# Fitting a helical minibinder to an MmcQ/YjbR family protein

The chemical problem at this site was a mixed surface. The target, an MmcQ/YjbR family DNA-binding protein from Alphaproteobacteria, presented strands bearing aliphatic and aromatic side chains, with lysines, histidines and small hydroxyl groups among them and in the adjoining loops. A 65-residue minibinder had to cover nonpolar surface while accommodating polar groups that would otherwise interact with water.

Target sequence: MSTKTKPKKPAPPRSPKLEKALTTVAGWCAAMPGAMLSPKMANIYHVMGKTFAILWTGKTAGLIVKTDIADMLRETYAGIGHKSHLDPRHWVFIELDSDVPLKEVHKLIQKSHALVASGLTKKQQAQLDALRAD

Starting binder: MSRRRRDEERSRRFEEMLDLMVEFMETVPEEDPEEIARRFRRKYSRRFSREDLSDFFDWVGNPDQ

Structure prediction before any mutation:
Amino acid sequence: MSTKTKPKKPAPPRSPKLEKALTTVAGWCAAMPGAMLSPKMANIYHVMGKTFAILWTGKTAGLIVKTDIADMLRETYAGIGHKSHLDPRHWVFIELDSDVPLKEVHKLIQKSHALVASGLTKKQQAQLDALRAD
Amino acid sequence: MSRRRRDEERSRRFEEMLDLMVEFMETVPEEDPEEIARRFRRKYSRRFSREDLSDFFDWVGNPDQ
């Protein structure tokens, strides 16, 4: 009688470390000045209607952010790639279970928010500045 | 038109659709993703092709499951 057990090779369950990373990254995105999470779609974080981060929590746990150093990031980290439909010169996909340190992910979120915010109208930027100051 | 230019134009359309979808979701009360998608398609059917809209929603709604 050969083995009865069929090898189970579904996608492995997410590790507790990865789940904690996803929670941490979501919190960082939500904490950016003026950040809002779009309801009922992929986890799209935006400021004044402009997207600065997309968090994928399904089978591929990843974060899409805007950057002005996309090519350098992809050269530096194996976990940063082209997995998006957005312009690869300005947007990167960060695999959250990868060689990218979480400290670096935080900086990339902050830089993405700053890049996106710099493109807002002067009125919108003033509204955003008012949120930072009491 | 070269393949690179076509890919760049498609990426621009996707980024535009993303920005418009975010704005749209801020202005409508609906929380059902399918109803949101139907209303967005209706509003922007003259601006984007049916294929682009379908591809966009396949991506934003369920990219990797």
């Amino acid at each position: 009688m050969s083995t009865k057990t069929k090898p189970k090779k579904p996608a492995p369950p997410r590790s507790p470390k990865l789940e904690k990373a996803l929670t941490t990254v979501a919190g960082w995105c939500a904490a950016m000045p003026g950040a809002m999470l779009s309801p009922k779609m992929a986890n799209i974080y935006h400021v004044m209607g402009k997207t600065f981060a997309i968090l994928w929590t399904g089978k591929t746990a990843g974060l899409i952010v805007k950057t002005d150093i996309a090519d350098m990031l992809r050269e530096t980290y194996a976990g940063i790639g082209h997995k998006s439909h957005l312009d690869p010169r300005h947007w990167v996909f960060i695999e959250l279970d990868s060689d990218v340190p979480l400290k670096e992910v935080h900086k990339l979120i902050q830089k993405s928010h700053a890049l996106v915010a710099s493109g807002l109208t002067k009125k919108q930027q003033a509204q955003l500045d008012a949120l930072r100051a009491d | 038109m070269s393949r690179r230019r076509r890919d760049e134009e498609r990426s621009r359309r996707f980024e535009e659709m993303l920005d418009l979808m975010v704005e749209f979701m801020e202005t409508v009360p609906e929380e059902d993703p399918e109803e949101i998608a139907r209303r967005f398609r209706r509003k922007y059917s003259r601006r984007f092709s049916r294929e682009d809209l379908s591809d966009f929603f396949d991506w934003v709604g369920n990219p990797d499951q």

All structures and binding outcomes here were computed, and none was checked by experiment. Each candidate carried one or more swaps in the binder and was compared with the current lead, meaning the best design up to that point.

## 1. E31D

Once E31D was introduced, the binder was predicted to hold the target about as before. This loop residue only grazed target K40, whether as glutamate or as the shorter aspartate. Preserving the charge at such a marginal contact probably changed little, and the starting design remained the current lead.

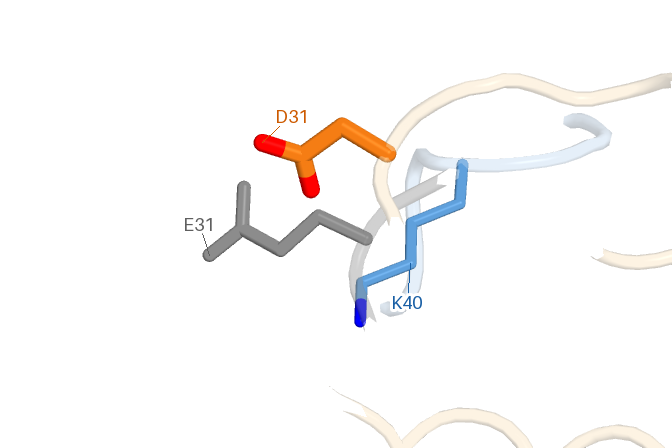
Binder E31D beside target K40, with the old side chain gray, the new one orange and the target blue. Throughout, dashed lines are the polar contacts of just the one model drawn; the text goes by what most predictions agree on, which may be fewer bonds.

## 2. S11R

The S11R candidate was modelled as binding less strongly than the current lead and was dropped. On helix 1, binder S11 had hydrogen-bonded to the backbone of target H85 while resting against L86 and D87. Arginine bonded to the target's L86 backbone instead and reached P88. The extra reach apparently did not make up for the close fit of a small hydroxyl against this loop.

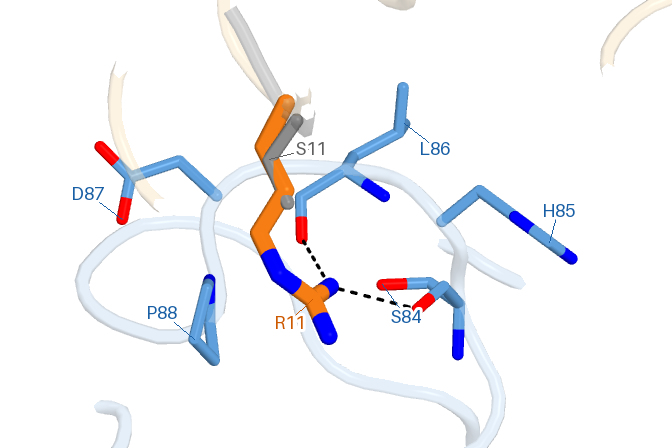
Binder S11R with the target stretch from S84 to P88.

## 3. F14Y

With F14Y in place, predicted engagement of the target was worse, so phenylalanine stayed. Both rings lay against target H85 from helix 1, and the contacts did not explain the difference. One possibility is that the added hydroxyl lost water without gaining a partner.

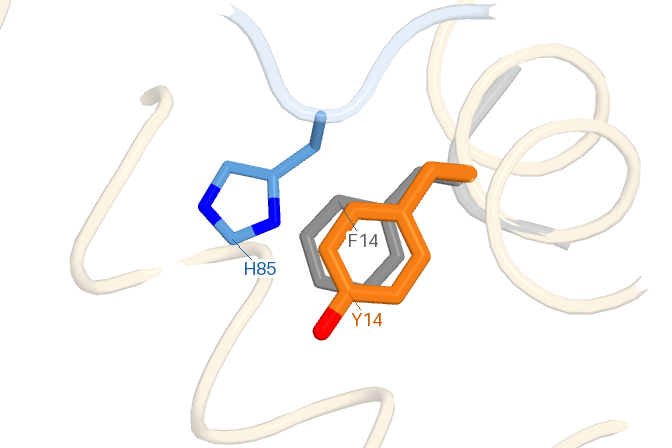
Binder F14Y next to target H85.

## 4. D19T

D19T seemed to leave predicted affinity intact. Binder D19, on helix 1, had skimmed target G49, K50 and T51, whereas threonine settled against K50. Elsewhere, binder L18 gained contact with target I44, but binder E26 lost its hold on target H46. The gains and losses may have cancelled, and the swap was not kept.

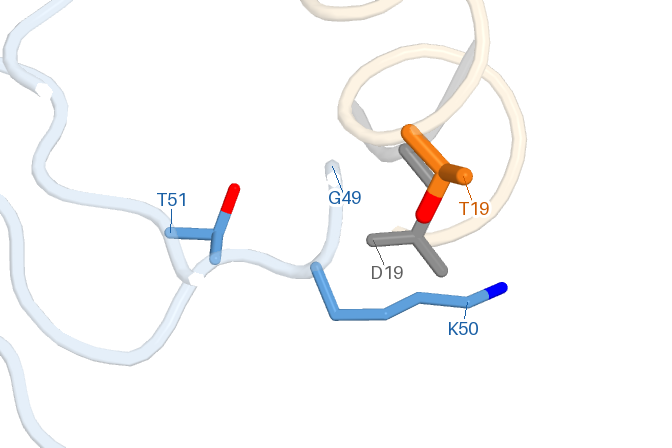
Binder D19T with target G49, K50 and T51.

## 5. Q65S

After the Q65S swap, the binder was expected to bind much as before. The terminal glutamine had made a backbone-to-backbone hydrogen bond with target K59, which serine only brushed. That bond looked dispensable, although new packing elsewhere could have compensated. The current lead did not change.

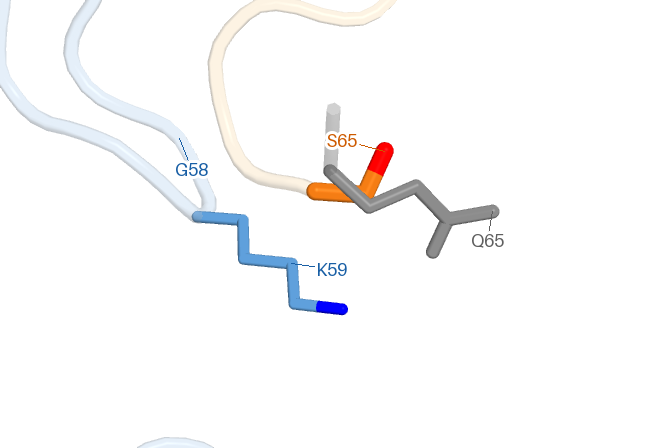
Binder Q65S near target G58 and K59.

## 6. E8R/V60I

The E8R/V60I candidate was predicted to bind more strongly than the current lead, and both swaps were carried forward. On helix 3, binder V60 had hardly reached target M41, A42, I44 and W56. Isoleucine, one carbon larger, packed against I44 and W56.

On helix 1, E8R replaced a faint contact with target R89 by a nearby positive charge, which would normally be unfavorable. Better nonpolar packing was therefore the more plausible explanation, but neither swap was tested alone.

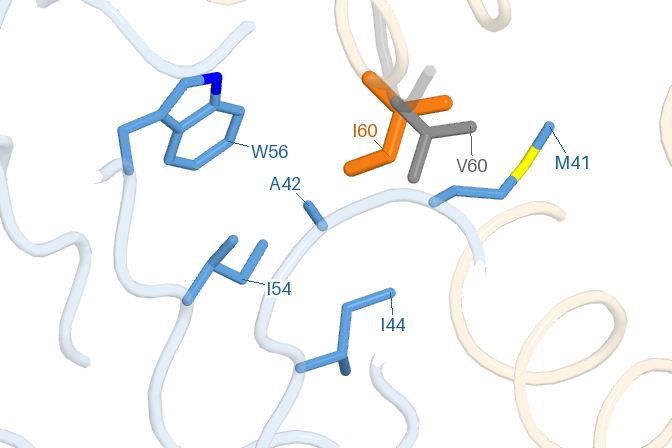
Binder V60I among target M41, A42, I44, I54 and W56.

## 7. M25A

With M25A in place, the target was engaged about as well as by the current lead in the prediction. Binder M25, on helix 1, had leaned on target K40 and M41. Alanine gave up that packing but kept the backbone hydrogen bond to K40, suggesting that the side chain added little in this setting. The current lead kept its methionine.

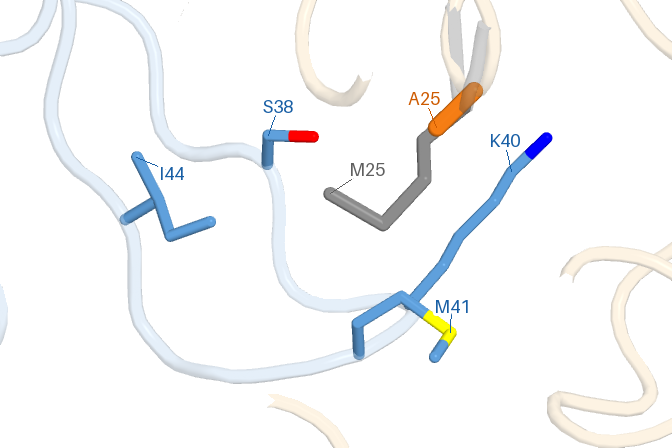
Binder M25A with target S38, K40, M41 and I44.

## 8. F14H

F14H appeared to diminish predicted affinity sharply and was discarded. Binder F14 had rested on target H85, but the histidine variant could not be placed reliably, so its contacts were unknown. Together with F14Y, this suggested that the position tolerated added ring polarity poorly.

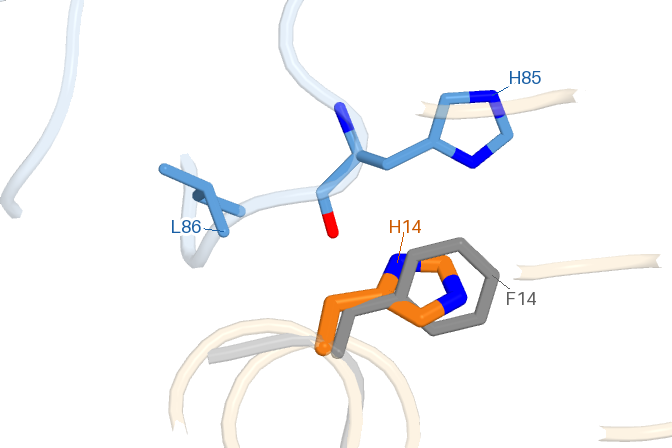
Binder F14H laid onto the earlier design's pose, beside target H85 and L86.

## 9. F14I/V22Y

Once F14I/V22Y was introduced, the binder was predicted to hold the target far more loosely, and neither swap was kept. Binder I14 scarcely reached target H85, where the phenyl ring had packed. Further along helix 1, Y22 retained valine's contacts with target H46 and G49 but lost I44.

Binder R10 also lost its hydrogen bond to target H85, and binder L18 came away from target I54. Removing one ring and adding another may have unseated the helix, though the blame could not be divided between them.

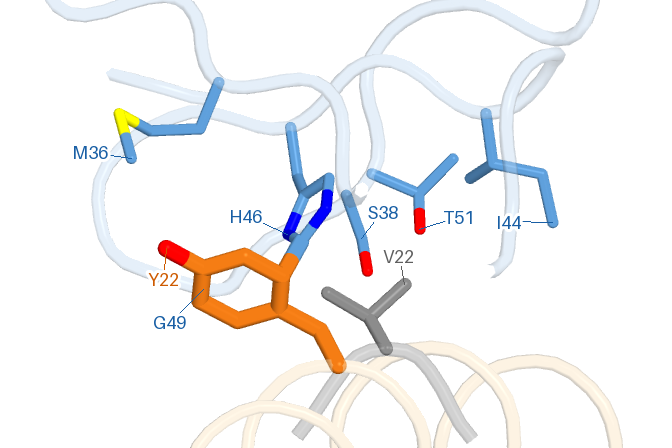
Binder V22Y with target M36, S38, I44, H46, G49 and T51.

## 10. W59Y

Computed binding for W59Y was far weaker than for the current lead, so tryptophan stayed. From helix 3, binder W59 had spanned target I54 and W56 on a strand and H85 and L86 on a loop. Tyrosine contacted target I64, S84 and H85 and hydrogen-bonded to the S84 backbone, while binder I60 lost its packing on target W56. The new bond was apparently a poor trade for the indole's broad nonpolar coverage.

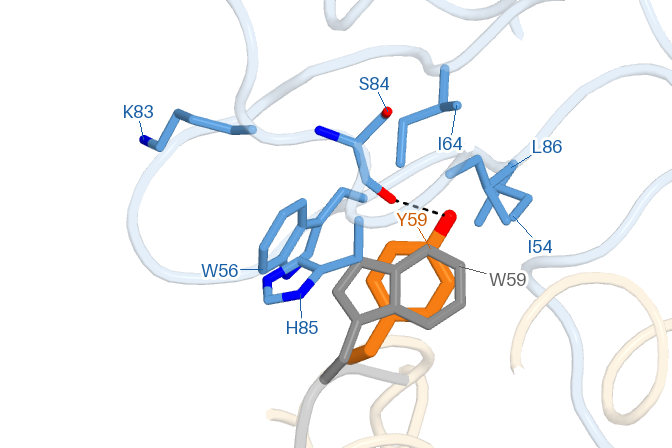
Binder W59Y among target I54, W56, I64, S84, H85 and L86.

## 11. E26Q

With E26Q in place, predicted engagement improved, and this candidate became the current lead. The local contacts did not explain why: binder E26, on helix 1, had hydrogen-bonded to target S38, while glutamine merely brushed target H46.

Farther away, binder P63 gained packing on target T60 and F93, and binder I60 exchanged its packing on target I44 and W56 for a backbone hydrogen bond to W56. That resettling may have helped, as may the lower cost of removing water from a neutral amide.

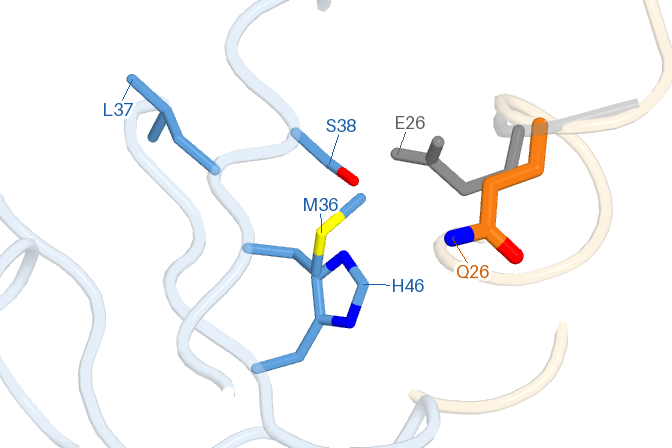
Binder E26Q with target M36, L37, S38 and H46.

## 12. L18N/P63S

L18N/P63S seemed to cut predicted affinity severely and was set aside. Binder L18, on helix 1, had nestled among target I44, T51, I54 and L86, while the binder's loop residue P63 lay against target W56, T60 and F93. No dependable pose emerged for the variant. Both swaps put polar groups at largely nonpolar contacts, so either or both could have been responsible.

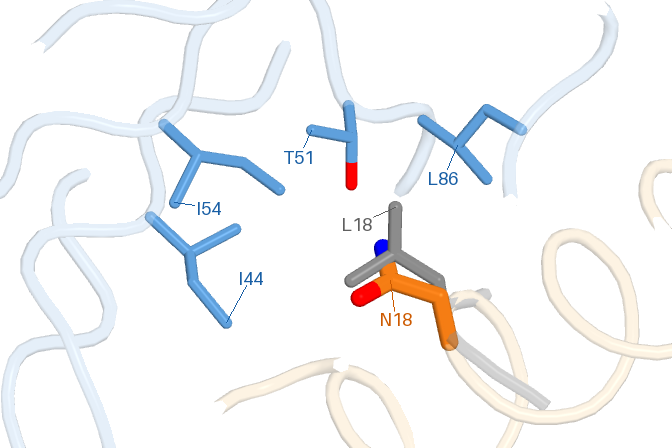
Binder L18N laid onto the earlier design's pose, with target I44, T51, I54 and L86.

## 13. M25A

When M25A was made in the design carrying Q26, the binder was predicted to bind more loosely, and methionine was retained. Binder M25 now packed against target S38 as well as K40 and M41, and alanine preserved only the backbone bond to K40. Binder I36 also lost contact with target M41. The same swap had been neutral earlier, so methionine's value apparently depended on its surroundings.

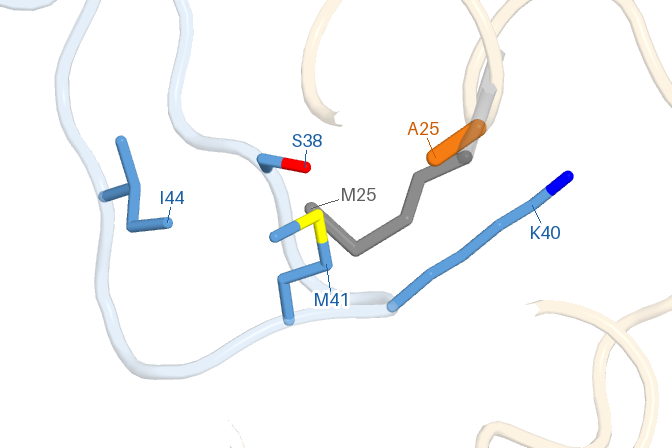
Binder M25A beside target S38, K40, M41 and I44.

## 14. V22A

The V22A candidate was modelled as binding more strongly and became the current lead. Binder V22 had packed against target H46 and G49. Alanine sat against target I44 and H46, and its backbone hydrogen-bonded to target S38.

One turn away, binder D19 gained packing on target K50 and hydrogen bonds to the side chain and backbone of T51. The smaller residue probably let helix 1 settle closer to the strands, bringing these polar partners into range.

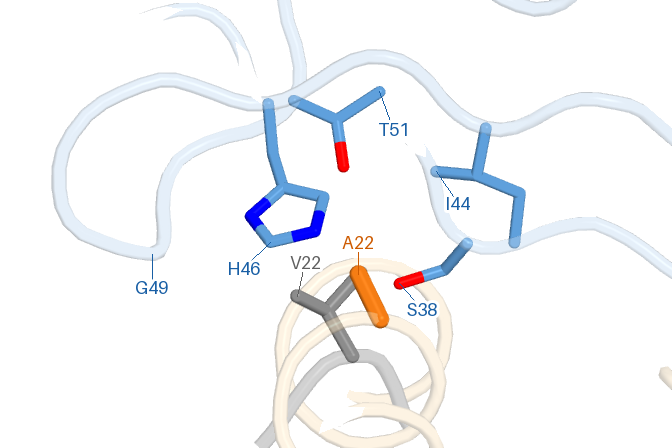
Binder V22A with target S38, I44, H46, G49 and T51.

## 15. Q26D

With Q26D in place, modelled engagement was worse, so glutamine stayed. In the current lead, binder Q26 packed against target M36 and H46 and hydrogen-bonded to S38, H46 and the L37 backbone. Aspartate kept the bonds to S38 and H46 but lost the rest. It was probably too short, and it also restored the negative charge that E26Q had removed.

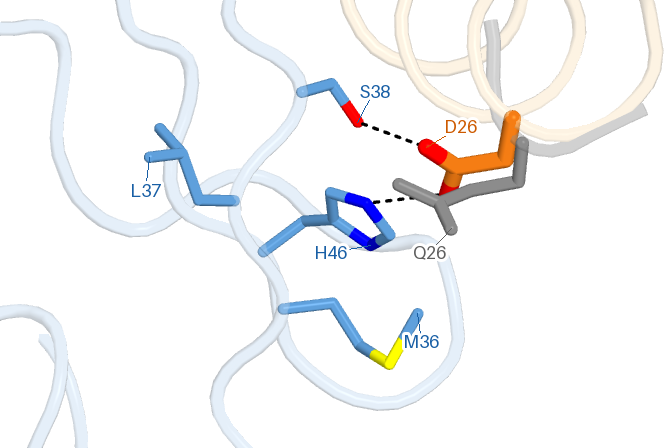
Binder Q26D facing target M36, L37, S38 and H46.

## 16. M25H

M25H appeared to lower computed affinity greatly and was rejected. Histidine touched target S38 and K40 just as methionine had, so the visible losses lay elsewhere. Binder A22 left target I44, binder Q26 lost its bond to target S38, and binder I60 left target A42. A rigid polar ring may have disturbed a fit that flexible methionine allowed.

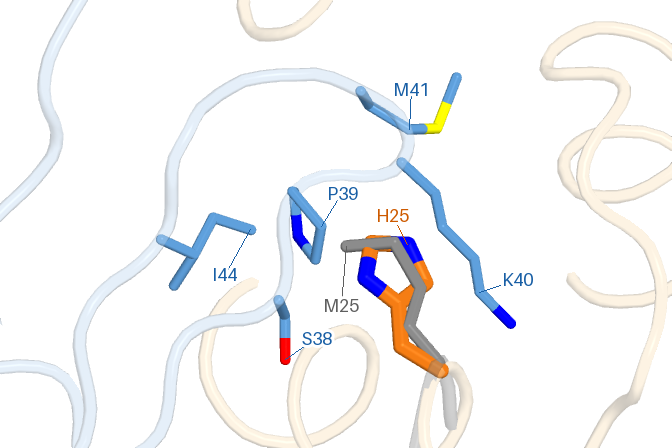
Binder M25H with target S38, P39, K40, M41 and I44.

## 17. L18Q/E34N

Once L18Q/E34N was introduced, the binder was expected to bind far more loosely, and both swaps were dropped. The variant had no trustworthy placement. Binder L18 had occupied the patch formed by target I44, T51, I54 and L86, whereas binder E34, on helix 2, had no consistent target contact. Losing leucine was the likelier cause, although it was never isolated.

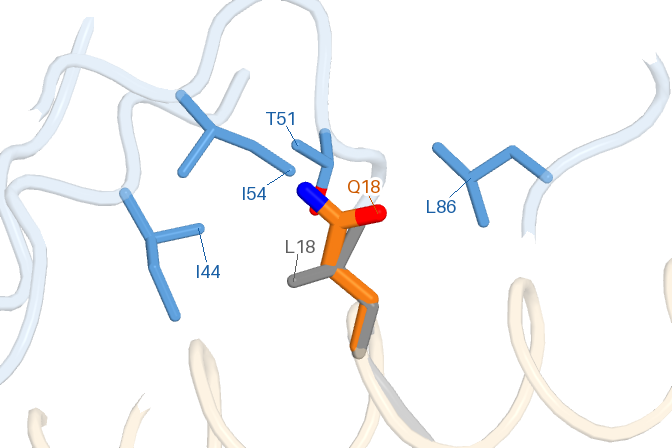
Binder L18Q laid onto the earlier design's pose, with target I44, T51, I54 and L86.

## 18. A22Q

Predicted binding for A22Q was far weaker than for the current lead, which kept its alanine. Glutamine hydrogen-bonded to target S38 and packed against I44, H46 and G49, but binder D19 lost its packing on target K50 and its bonds to T51. Those were the contacts D19 had gained with V22A, supporting the idea that bulk here held the helix away from the strands.

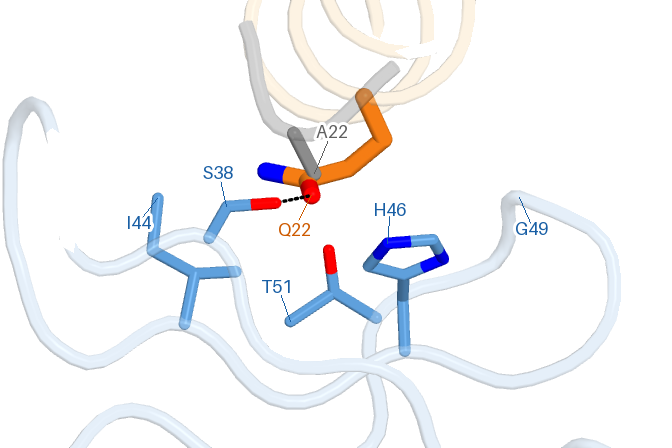
Binder A22Q among target S38, I44, H46, G49 and T51.

## The best design and what the predictions favored

The best design carried E8R/V22A/E26Q/V60I. It was predicted to bind far better than the starting binder, with a confidently modelled interface.

Final binder: MSRRRRDRERSRRFEEMLDLMAEFMQTVPEEDPEEIARRFRRKYSRRFSREDLSDFFDWIGNPDQ

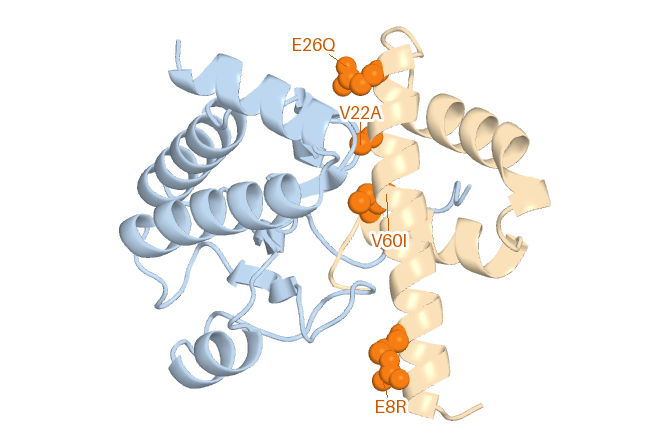
The whole final complex, with the target pale blue, the binder pale orange and side chains that differ from the start as orange spheres.

The predictions favored a nonpolar center on the binder: phenylalanine at 14 against target H85, leucine at 18 over target I44, I54 and L86, and tryptophan at 59 bridging strand and loop. Binder I60 and P63 extended that surface, though the evidence for positions 18, 60 and 63 came only from paired swaps.

Around this center, the models preferred side chains that allowed a close fit. Binder S11 reached the backbone of target H85, and a small alanine at 22 went with hydrogen bonds from binder D19 to target T51. Flexible methionine at 25 suited target S38 and K40, while neutral glutamine at 26 reached target L37, S38 and H46. Binder positions 31 and 65 were indifferent to the swaps tried.

The predictions argued against arginine at 11, polar rings at 14 or 25, a smaller ring at 59, an acid at 26, bulk at 22 and, probably, amides at 18. They favored keeping the nonpolar center intact and leaving helix 1 room to lie close against the target's strands.